Designing a minibinder for an NTF2 family protein

A binder for this site has to cover greasy side chains without stranding the polar groups among them. The target, a nuclear transport factor 2 (NTF2) family protein from Pseudomonadota, offers strands rich in valine and leucine, interspersed with histidine, lysine and glutamine and bordered by loops and a helix. Burying nonpolar surface usually pays, but burying a polar group costs energy unless it finds a partner.

The target sequence is: MTAREAPLFTPDTLPLLLAGQGIDAPAAQAAVQAGLQVLQDFMRTFNARDALAWAQVMNYPHVRLAGDQVIVWHNAADYAAANDLTPLANTGWAYSRWDFIRPVQADATKVHFALQFTRYDAQDRARQSFQALYVVTLQDGHWGVQSRSSYAGVLTPGAAF

The starting binder, 71 residues forming two helices and a connecting loop, is: GLTPADRELIRRLQLFLESQYLDFLTRFVRENDYDPDDPQQQRDARRFVRRIEREIDEILRAVRERLEAQH

Folding the sequences together gives this model.
Amino acid sequence: MTAREAPLFTPDTLPLLLAGQGIDAPAAQAAVQAGLQVLQDFMRTFNARDALAWAQVMNYPHVRLAGDQVIVWHNAADYAAANDLTPLANTGWAYSRWDFIRPVQADATKVHFALQFTRYDAQDRARQSFQALYVVTLQDGHWGVQSRSSYAGVLTPGAAF
Amino acid sequence: GLTPADRELIRRLQLFLESQYLDFLTRFVRENDYDPDDPQQQRDARRFVRRIEREIDEILRAVRERLEAQH
């Protein structure tokens, strides 16, 4: 195996990787519950359009992959400053809801979630649904969203939506 | 063809693999003290993401082929 550009995974290692997910252990289940609370706080603060409160839900550095853009915020102040939700609301968005949240992998301090959310208008009509992957971590005593991959795109350059 | 259980396995594998590259990308950000305003670092990050995406596609294709051959 070469030292560079070696395959990250092979089909022959798949069963070993899936067996190592660890999600059934009690500490991992506690982390899943903490992560679910973080995602509820994420949705609540996002729907409130409260950029300062929303920024406190994250861990930093916070990484968002959307399309071919890798966006990083190093602290909550930078996140809040970049993430005024008025442009999203001007598209007719009124609120979002989680459709499902499924843990994929967990240990005592980190959970990977596969999830879907739907954006709704003020008449409760579904506009569009998006799948995403969120990584939630315990960092310095704080559970927060450390990174996410989103198919919702980037409405405003440098924003998390 | 693929059974419903096979399709669920492939979906779970895809989610697992994609979640791993978020971890790798996060480590890349930390290890390089990534500057999102640096065009060279943005290019490097995109190259890394595309390499991982190709690897995931190749794995999923190979797994689909094996499952189809079993049925």
């Amino acid at each position: 195996m070469t030292a560079r550009e070696a395959p990250l995974f092979t089909p022959d290692t798949l069963p070993l990787l899936l067996a190592g997910q660890g999600i059934d252990a009690p500490a991992a289940q506690a982390a899943v519950q903490a992560g679910l609370q973080v995602l509820q706080d994420f949705m609540r603060t996002f729907n409130a359009r409260d950029a300062l409160a929303w920024a406190q839900v994250m861990n930093y550095p916070h990484v968002r992959l959307a399309g071919d853009q890798v966006i990083v915020w190093h602290n909550a102040a930078d996140y809040a400053a970049a993430n005024d939700l008025t442009p999203l609301a001007n598209t007719g968005w009124a609120y979002s809801r989680w459709d499902f949240i499924r843990p994929v992998q967990a240990d005592a301090t980190k959970v990977h979630f596969a999830l879907q959310f739907t954006r709704y208008d003020a008449q409760d009509r579904a506009r569009q649904s998006f799948q995403a992957l969120y990584v939630v971590t315990l960092q310095d005593g704080h559970w927060g969203v450390q990174s996410r991959s989103s198919y919702a795109g980037v409405l405003t350059p440098g924003a998390a939506f | 063809g693929l059974t419903p259980a096979d399709r669920e396995l492939i979906r779970r594998l895809q989610l697992f693999l994609e979640s791993q590259y978020l971890d790798f990308l996060t480590r890349f950000v930390r290890e390089n003290d990534y500057d999102p305003d640096d065009p060279q670092q943005q290019r490097d990050a995109r190259r890394f993401v595309r390499r991982i995406e190709r690897e995931i596609d190749e794995i999923l294709r190979a797994v689909r082929e094996r499952l189809e051959a079993q049925h």

All structures and binding outcomes here come from computation, and none is a measurement. Each candidate is compared with the baseline, the best design up to that point. Mutations are always in the binder.

What does L15V+V49A do to the starting design? It is disfavored by the calculation. Binder L15 originally rests on target A114, and binder V49 on target L65. Both mutations shorten a nonpolar side chain, which may leave gaps, but the candidate has no reliable pose in which to check.

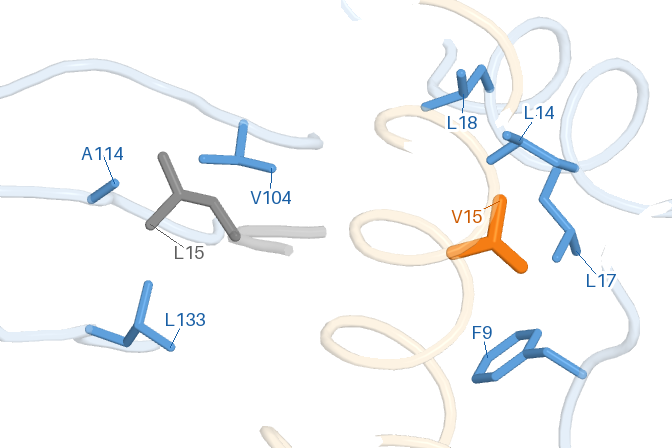
L15V overlaid on the earlier pose near target V104, A114 and L133, with the old side chain gray, the new one orange and target residues blue. In every panel, a dashed line is a polar contact in that particular model; only those that persist from model to model count as bonds in the text.

How does Q20E+D23T fare? It is expected to reduce affinity, and no dependable binding mode emerges. In the baseline, binder Q20 hydrogen bonds to target Q105, while binder D23 forms a salt bridge with target K110 and a hydrogen bond with H112. Threonine cannot make that salt bridge, and glutamate lacks the amide's hydrogen bond donor. Either change could be responsible.

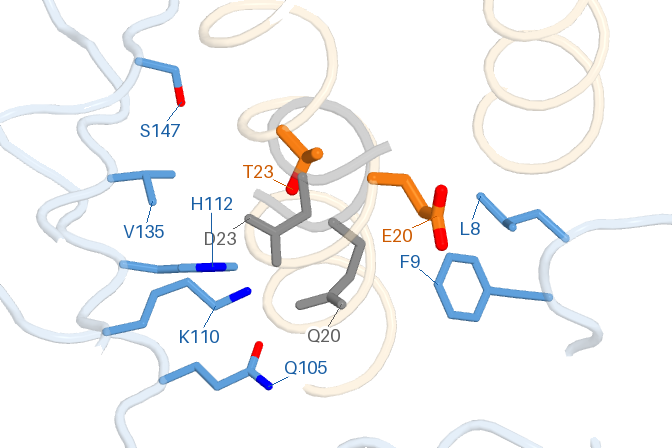
Q20E+D23T overlaid on the earlier pose, with target Q105, K110 and H112.

What about I52K, in the second helix? It is predicted to be tolerated, with no real gain. Neither isoleucine nor lysine keeps a steady contact with the target here, which may be why the added charge matters little. The baseline stays.

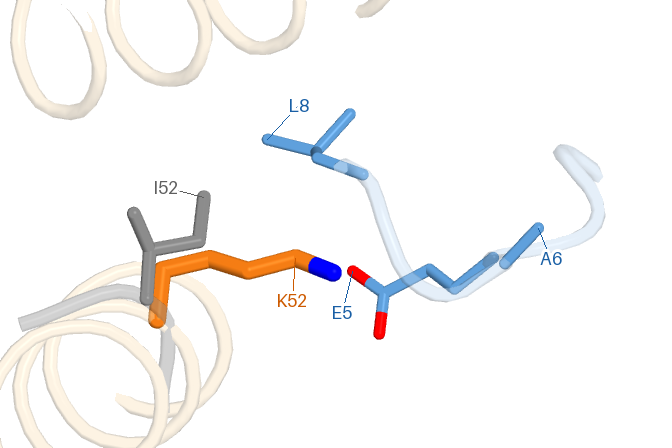
I52K with target E5, A6 and L8.

Where does F24I+V29R+Q42H land? It underperforms in silico, and its placement is uncertain. Binder F24 has no lasting target contact in the baseline, but V29 nestles against target P61, V63 and V72, and binder Q42 hydrogen bonds to the backbone of target V70. A long, charged arginine seems ill suited to valine's nonpolar niche, though the mutations cannot be judged separately.

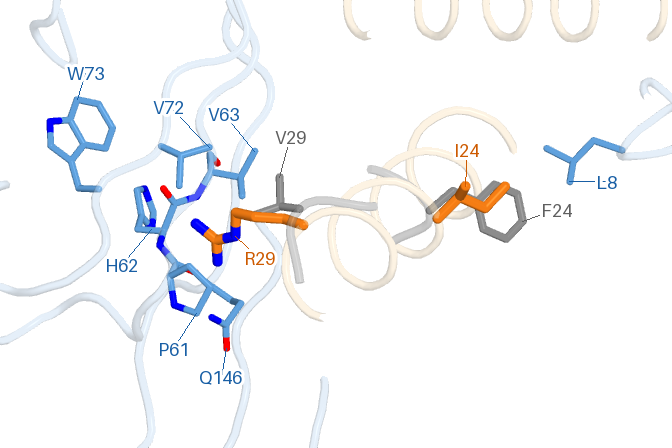
F24I and V29R overlaid on the earlier pose, with target L8, P61, V63 and V72.

What happens with S19G? The candidate is predicted to bind much more tightly and becomes the baseline. Binder S19 presses against target H112 and hydrogen bonds to it, whereas glycine only grazes H112 and L133. Elsewhere, binder L13 gains contact with target F9, and binder T26 trades a hydrogen bond to target S147 for packing on Q146. Glycine usually destabilizes a helix, so a plausible reading is that room beside H112 is worth more than the lost bond.

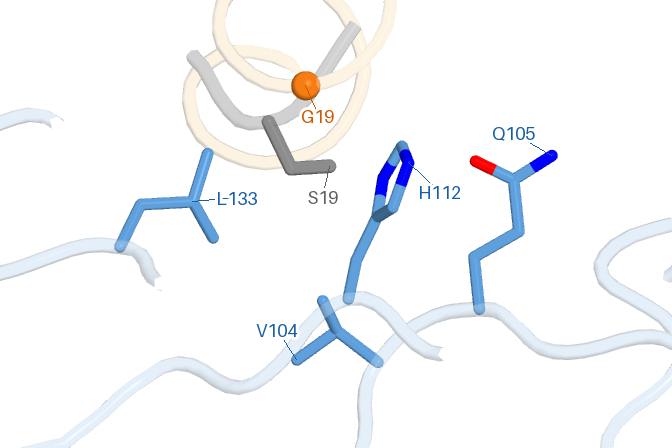
S19G with target V104, Q105, H112 and L133.

Does R46K make a difference? The calculation is essentially indifferent, so R46 stays. Both binder side chains are long and positive, and both lie against target D68.

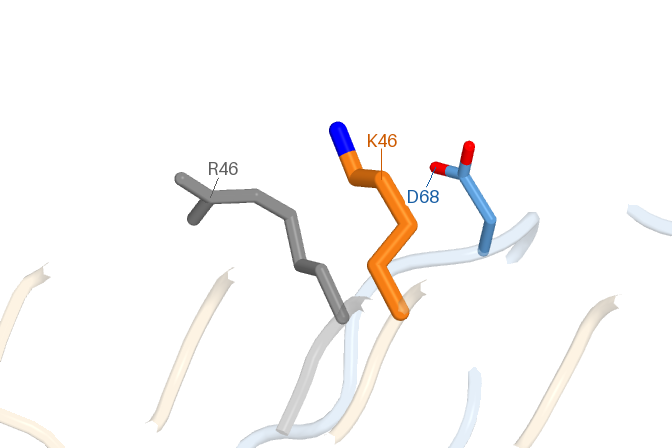
R46K with target D68.

What comes of F16W+Y21F+L22K? It is predicted to be severely damaging, leaving no trustworthy pose. In the baseline, binder F16 touches target L17, L18, Q21 and Q105, and binder Y21 leans on target L65. Binder L22 sits among target L133, V135, R148 and S149. Lysine there would bring a charge into greasy surroundings near an arginine, a likely penalty, but the bulkier tryptophan or the missing tyrosine hydroxyl could also contribute.

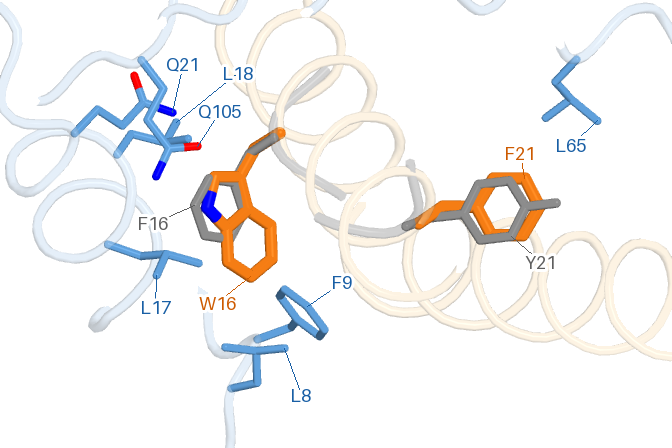
F16W and Y21F overlaid on the earlier pose, with target L17, L18, Q21, L65 and Q105.

And D37Q, in the binder's loop? It is predicted to be neutral and is not kept. Neither residue engages the target consistently, so removing the charge presumably costs the interface little.

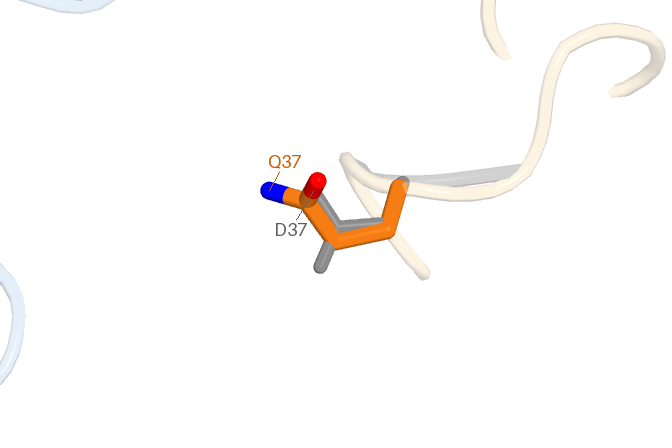
D37Q, with no target residue close enough to be drawn.

How does L13R+G19A compare? It is strongly disfavored by the calculation. Binder L13 covers target F9 and L14, while arginine lies against target L18 instead. Alanine at binder position 19 restores packing on target H112, and the whole binder shifts. This fits the idea that a side chain at 19 causes crowding, but losing the leucine could explain the result just as well.

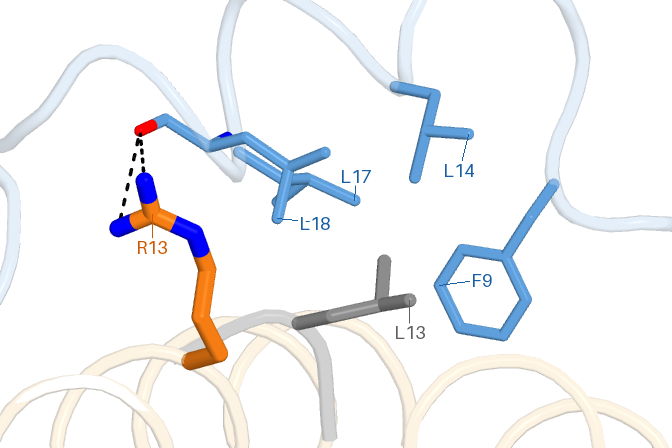
L13R with target F9, L14, L17 and L18.

What is the effect of Y34S? It is expected to reduce affinity sharply. Serine keeps the backbone hydrogen bond from binder position 34 to target H74 but loses the ring's packing on target V72. Binder P36 moves onto V72, while binder L13 and L15 lose their contacts with target F9 and A114. The ring appears to help seat the binder in a way the backbone bond alone cannot.

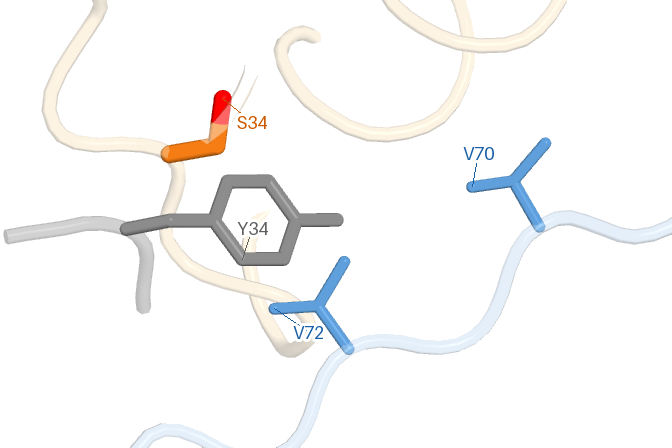
Y34S with target V70 and V72.

What does the charge reversal R66E bring? The candidate is predicted to bind far more weakly. Binder R66 lies against target P11, which glutamate hardly reaches. Farther away, binder L22 leaves target L133 and S149 and picks up S147. Target D12, the arginine's salt bridge partner in the starting design, might repel glutamate, but the contacts do not fully explain so large a drop.

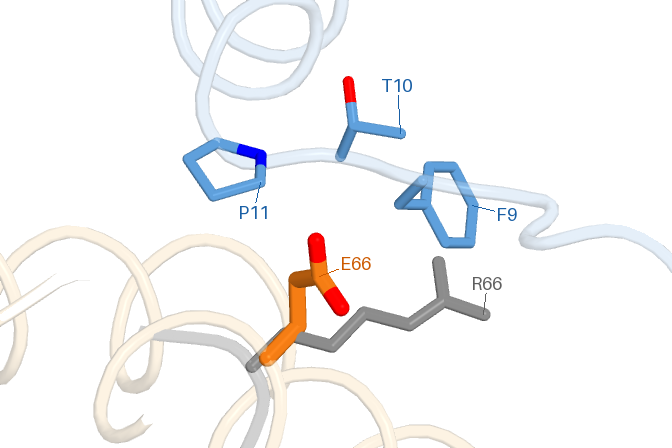
R66E with target F9, T10 and P11.

How does F16L+E18A+T26V perform? It outperforms the baseline in silico and replaces it. Binder L16 keeps target L17 and Q21 but exchanges L18 and Q105 for V104. Binder A18, like the glutamate before it, only brushes target L133. Binder V26 retains the contact with target Q146 and adds V63, a natural partner once a methyl replaces threonine's hydroxyl. The pose shifts too, bringing binder L15 onto target V104, so no single mutation can take the credit.

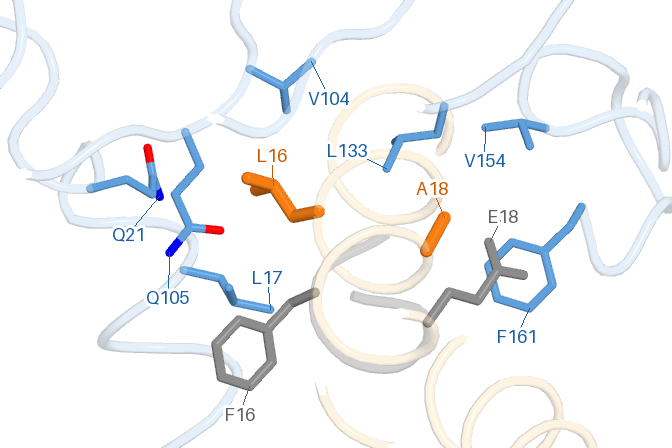
F16L and E18A with target L17, Q21, V104, L133 and V154.

What changes with Q20H? It is predicted to be tolerated but no better, so Q20 remains. Like glutamine, the binder's histidine touches target F9 and L17 and hydrogen bonds to Q105. A polar side chain of similar reach can apparently do the same job.

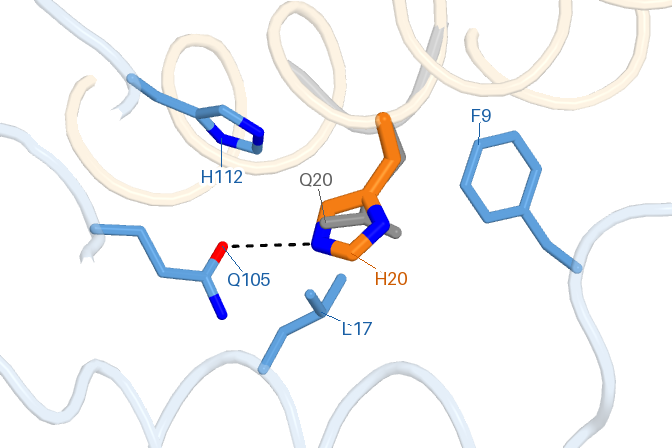
Q20H with target F9, L17, Q105 and H112.

What is the verdict on L15R+Q20F+E55R? The combination is predicted to be highly damaging. Binder R15 still lies on target V104 and A114 but brings positive charge close to target R102. Binder F20 touches target Q105 without the hydrogen bond and loses target F9 and L17. Binder E55 packs along target P7, L8 and F9 and hydrogen bonds to the backbone of the latter two, all of which arginine gives up. Each is a credible cause.

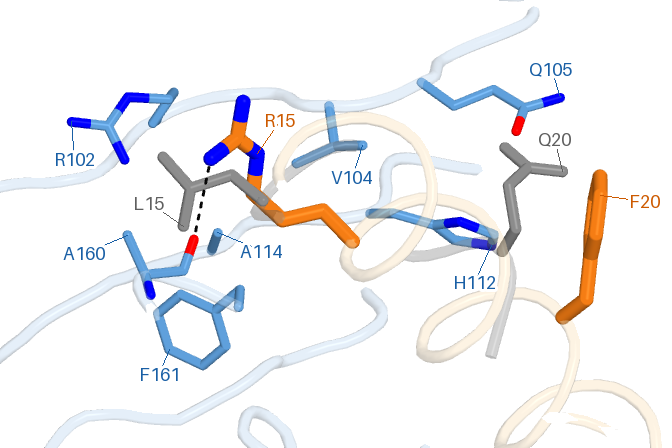
L15R and Q20F with target R102, V104, Q105 and A114.

How does L16V+Y21K turn out? It is expected to enhance affinity and becomes the baseline. Binder V16 keeps target L17 but lets go of Q21 and V104. Binder K21 rests on target L65 as tyrosine does, presumably through the nonpolar stem of its side chain. New contacts join binder L22 to target S147, binder P36 to target H74, and binder V49 to target L65. The local contacts do not explain the gain, which may come from better seating overall.

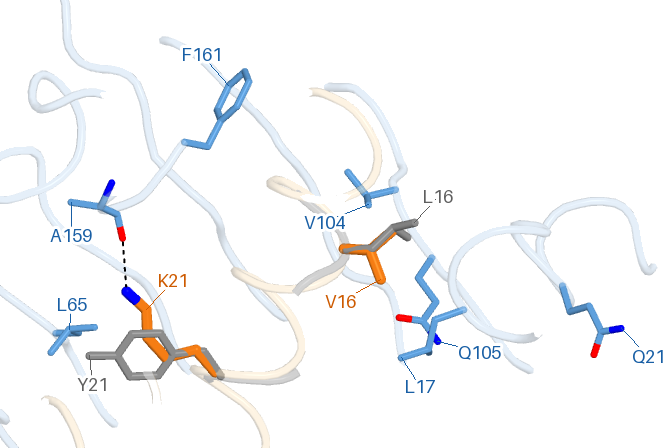
L16V and Y21K with target L17, Q21, L65 and V104.

What follows from L17N+A18V+Y34F? The candidate underperforms badly in silico and is dropped. Binder L17 packs against target F9, which asparagine scarcely meets. Binder V18 presses on target L133 and F161, where alanine makes only a glancing contact with L133. Binder F34 preserves both the packing on target V72 and the backbone bond to H74. Lost cover on F9 or crowding at position 18 seems the likelier cause, though the missing hydroxyl cannot be excluded.

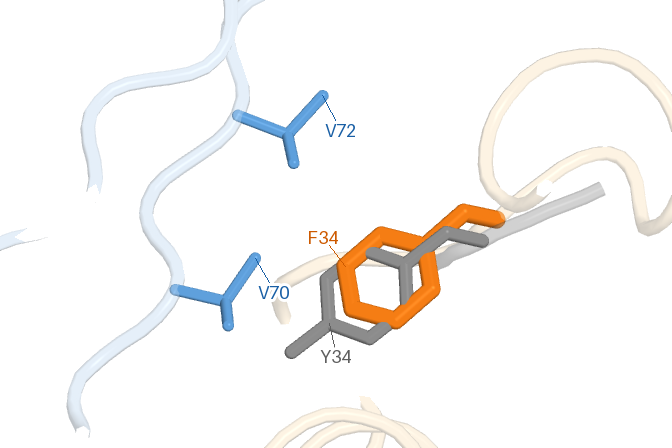
Y34F with target V70 and V72.

The best design overall therefore carries F16V+E18A+S19G+Y21K+T26V. It is strongly favored by the calculation over the start, and its interface is predicted with confidence.

Its sequence is: GLTPADRELIRRLQLVLAGQKLDFLVRFVRENDYDPDDPQQQRDARRFVRRIEREIDEILRAVRERLEAQH

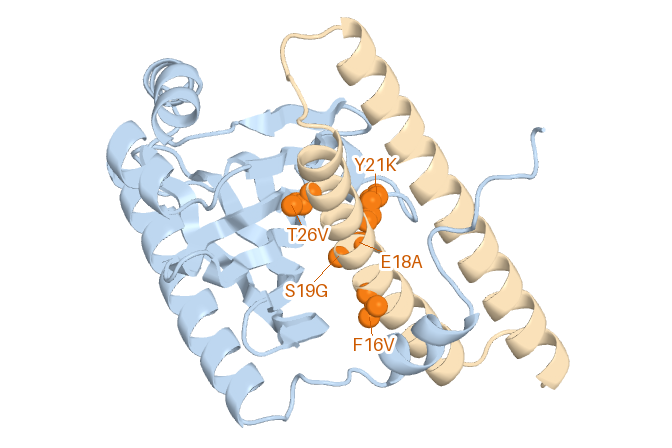
The final complex, with the target pale blue, the binder pale orange and side chains that differ from the start shown as orange spheres.

For this target, the predictions favor a first helix that lays aliphatic side chains across the nonpolar surface. Binder L15 meets target V104, A114 and F161, binder L22 meets target L133 and V135, and binder V26 and V29 share target V63. Binder L13 and V16 face the target's helix, while binder L17, F24, I56 and I59 gather around target F9. Glycine at binder position 19, next to target H112, has the clearest support as a single change. Alanine at 18, valine at 16 and 26, and lysine at 21 are favored only as parts of combinations.

Among polar contacts, the models favor a hydrogen bonding side chain at binder position 20 for target Q105, an acid at 23 for target K110 and H112, and glutamate at 55 for the backbone of target L8 and F9. The loop appears to need a ring at 34 against target V72, and arginine at 66 is much preferred to glutamate. Binder positions 37, 46 and 52 accept the substitutions tried.

The predictions argue against restoring a side chain at 19, shrinking 34 to serine or reversing the charge at 66. They also caution against positive charges at binder positions 13, 15, 22, 29 and 55 and a polar residue at 17, although each of those appears only alongside other mutations.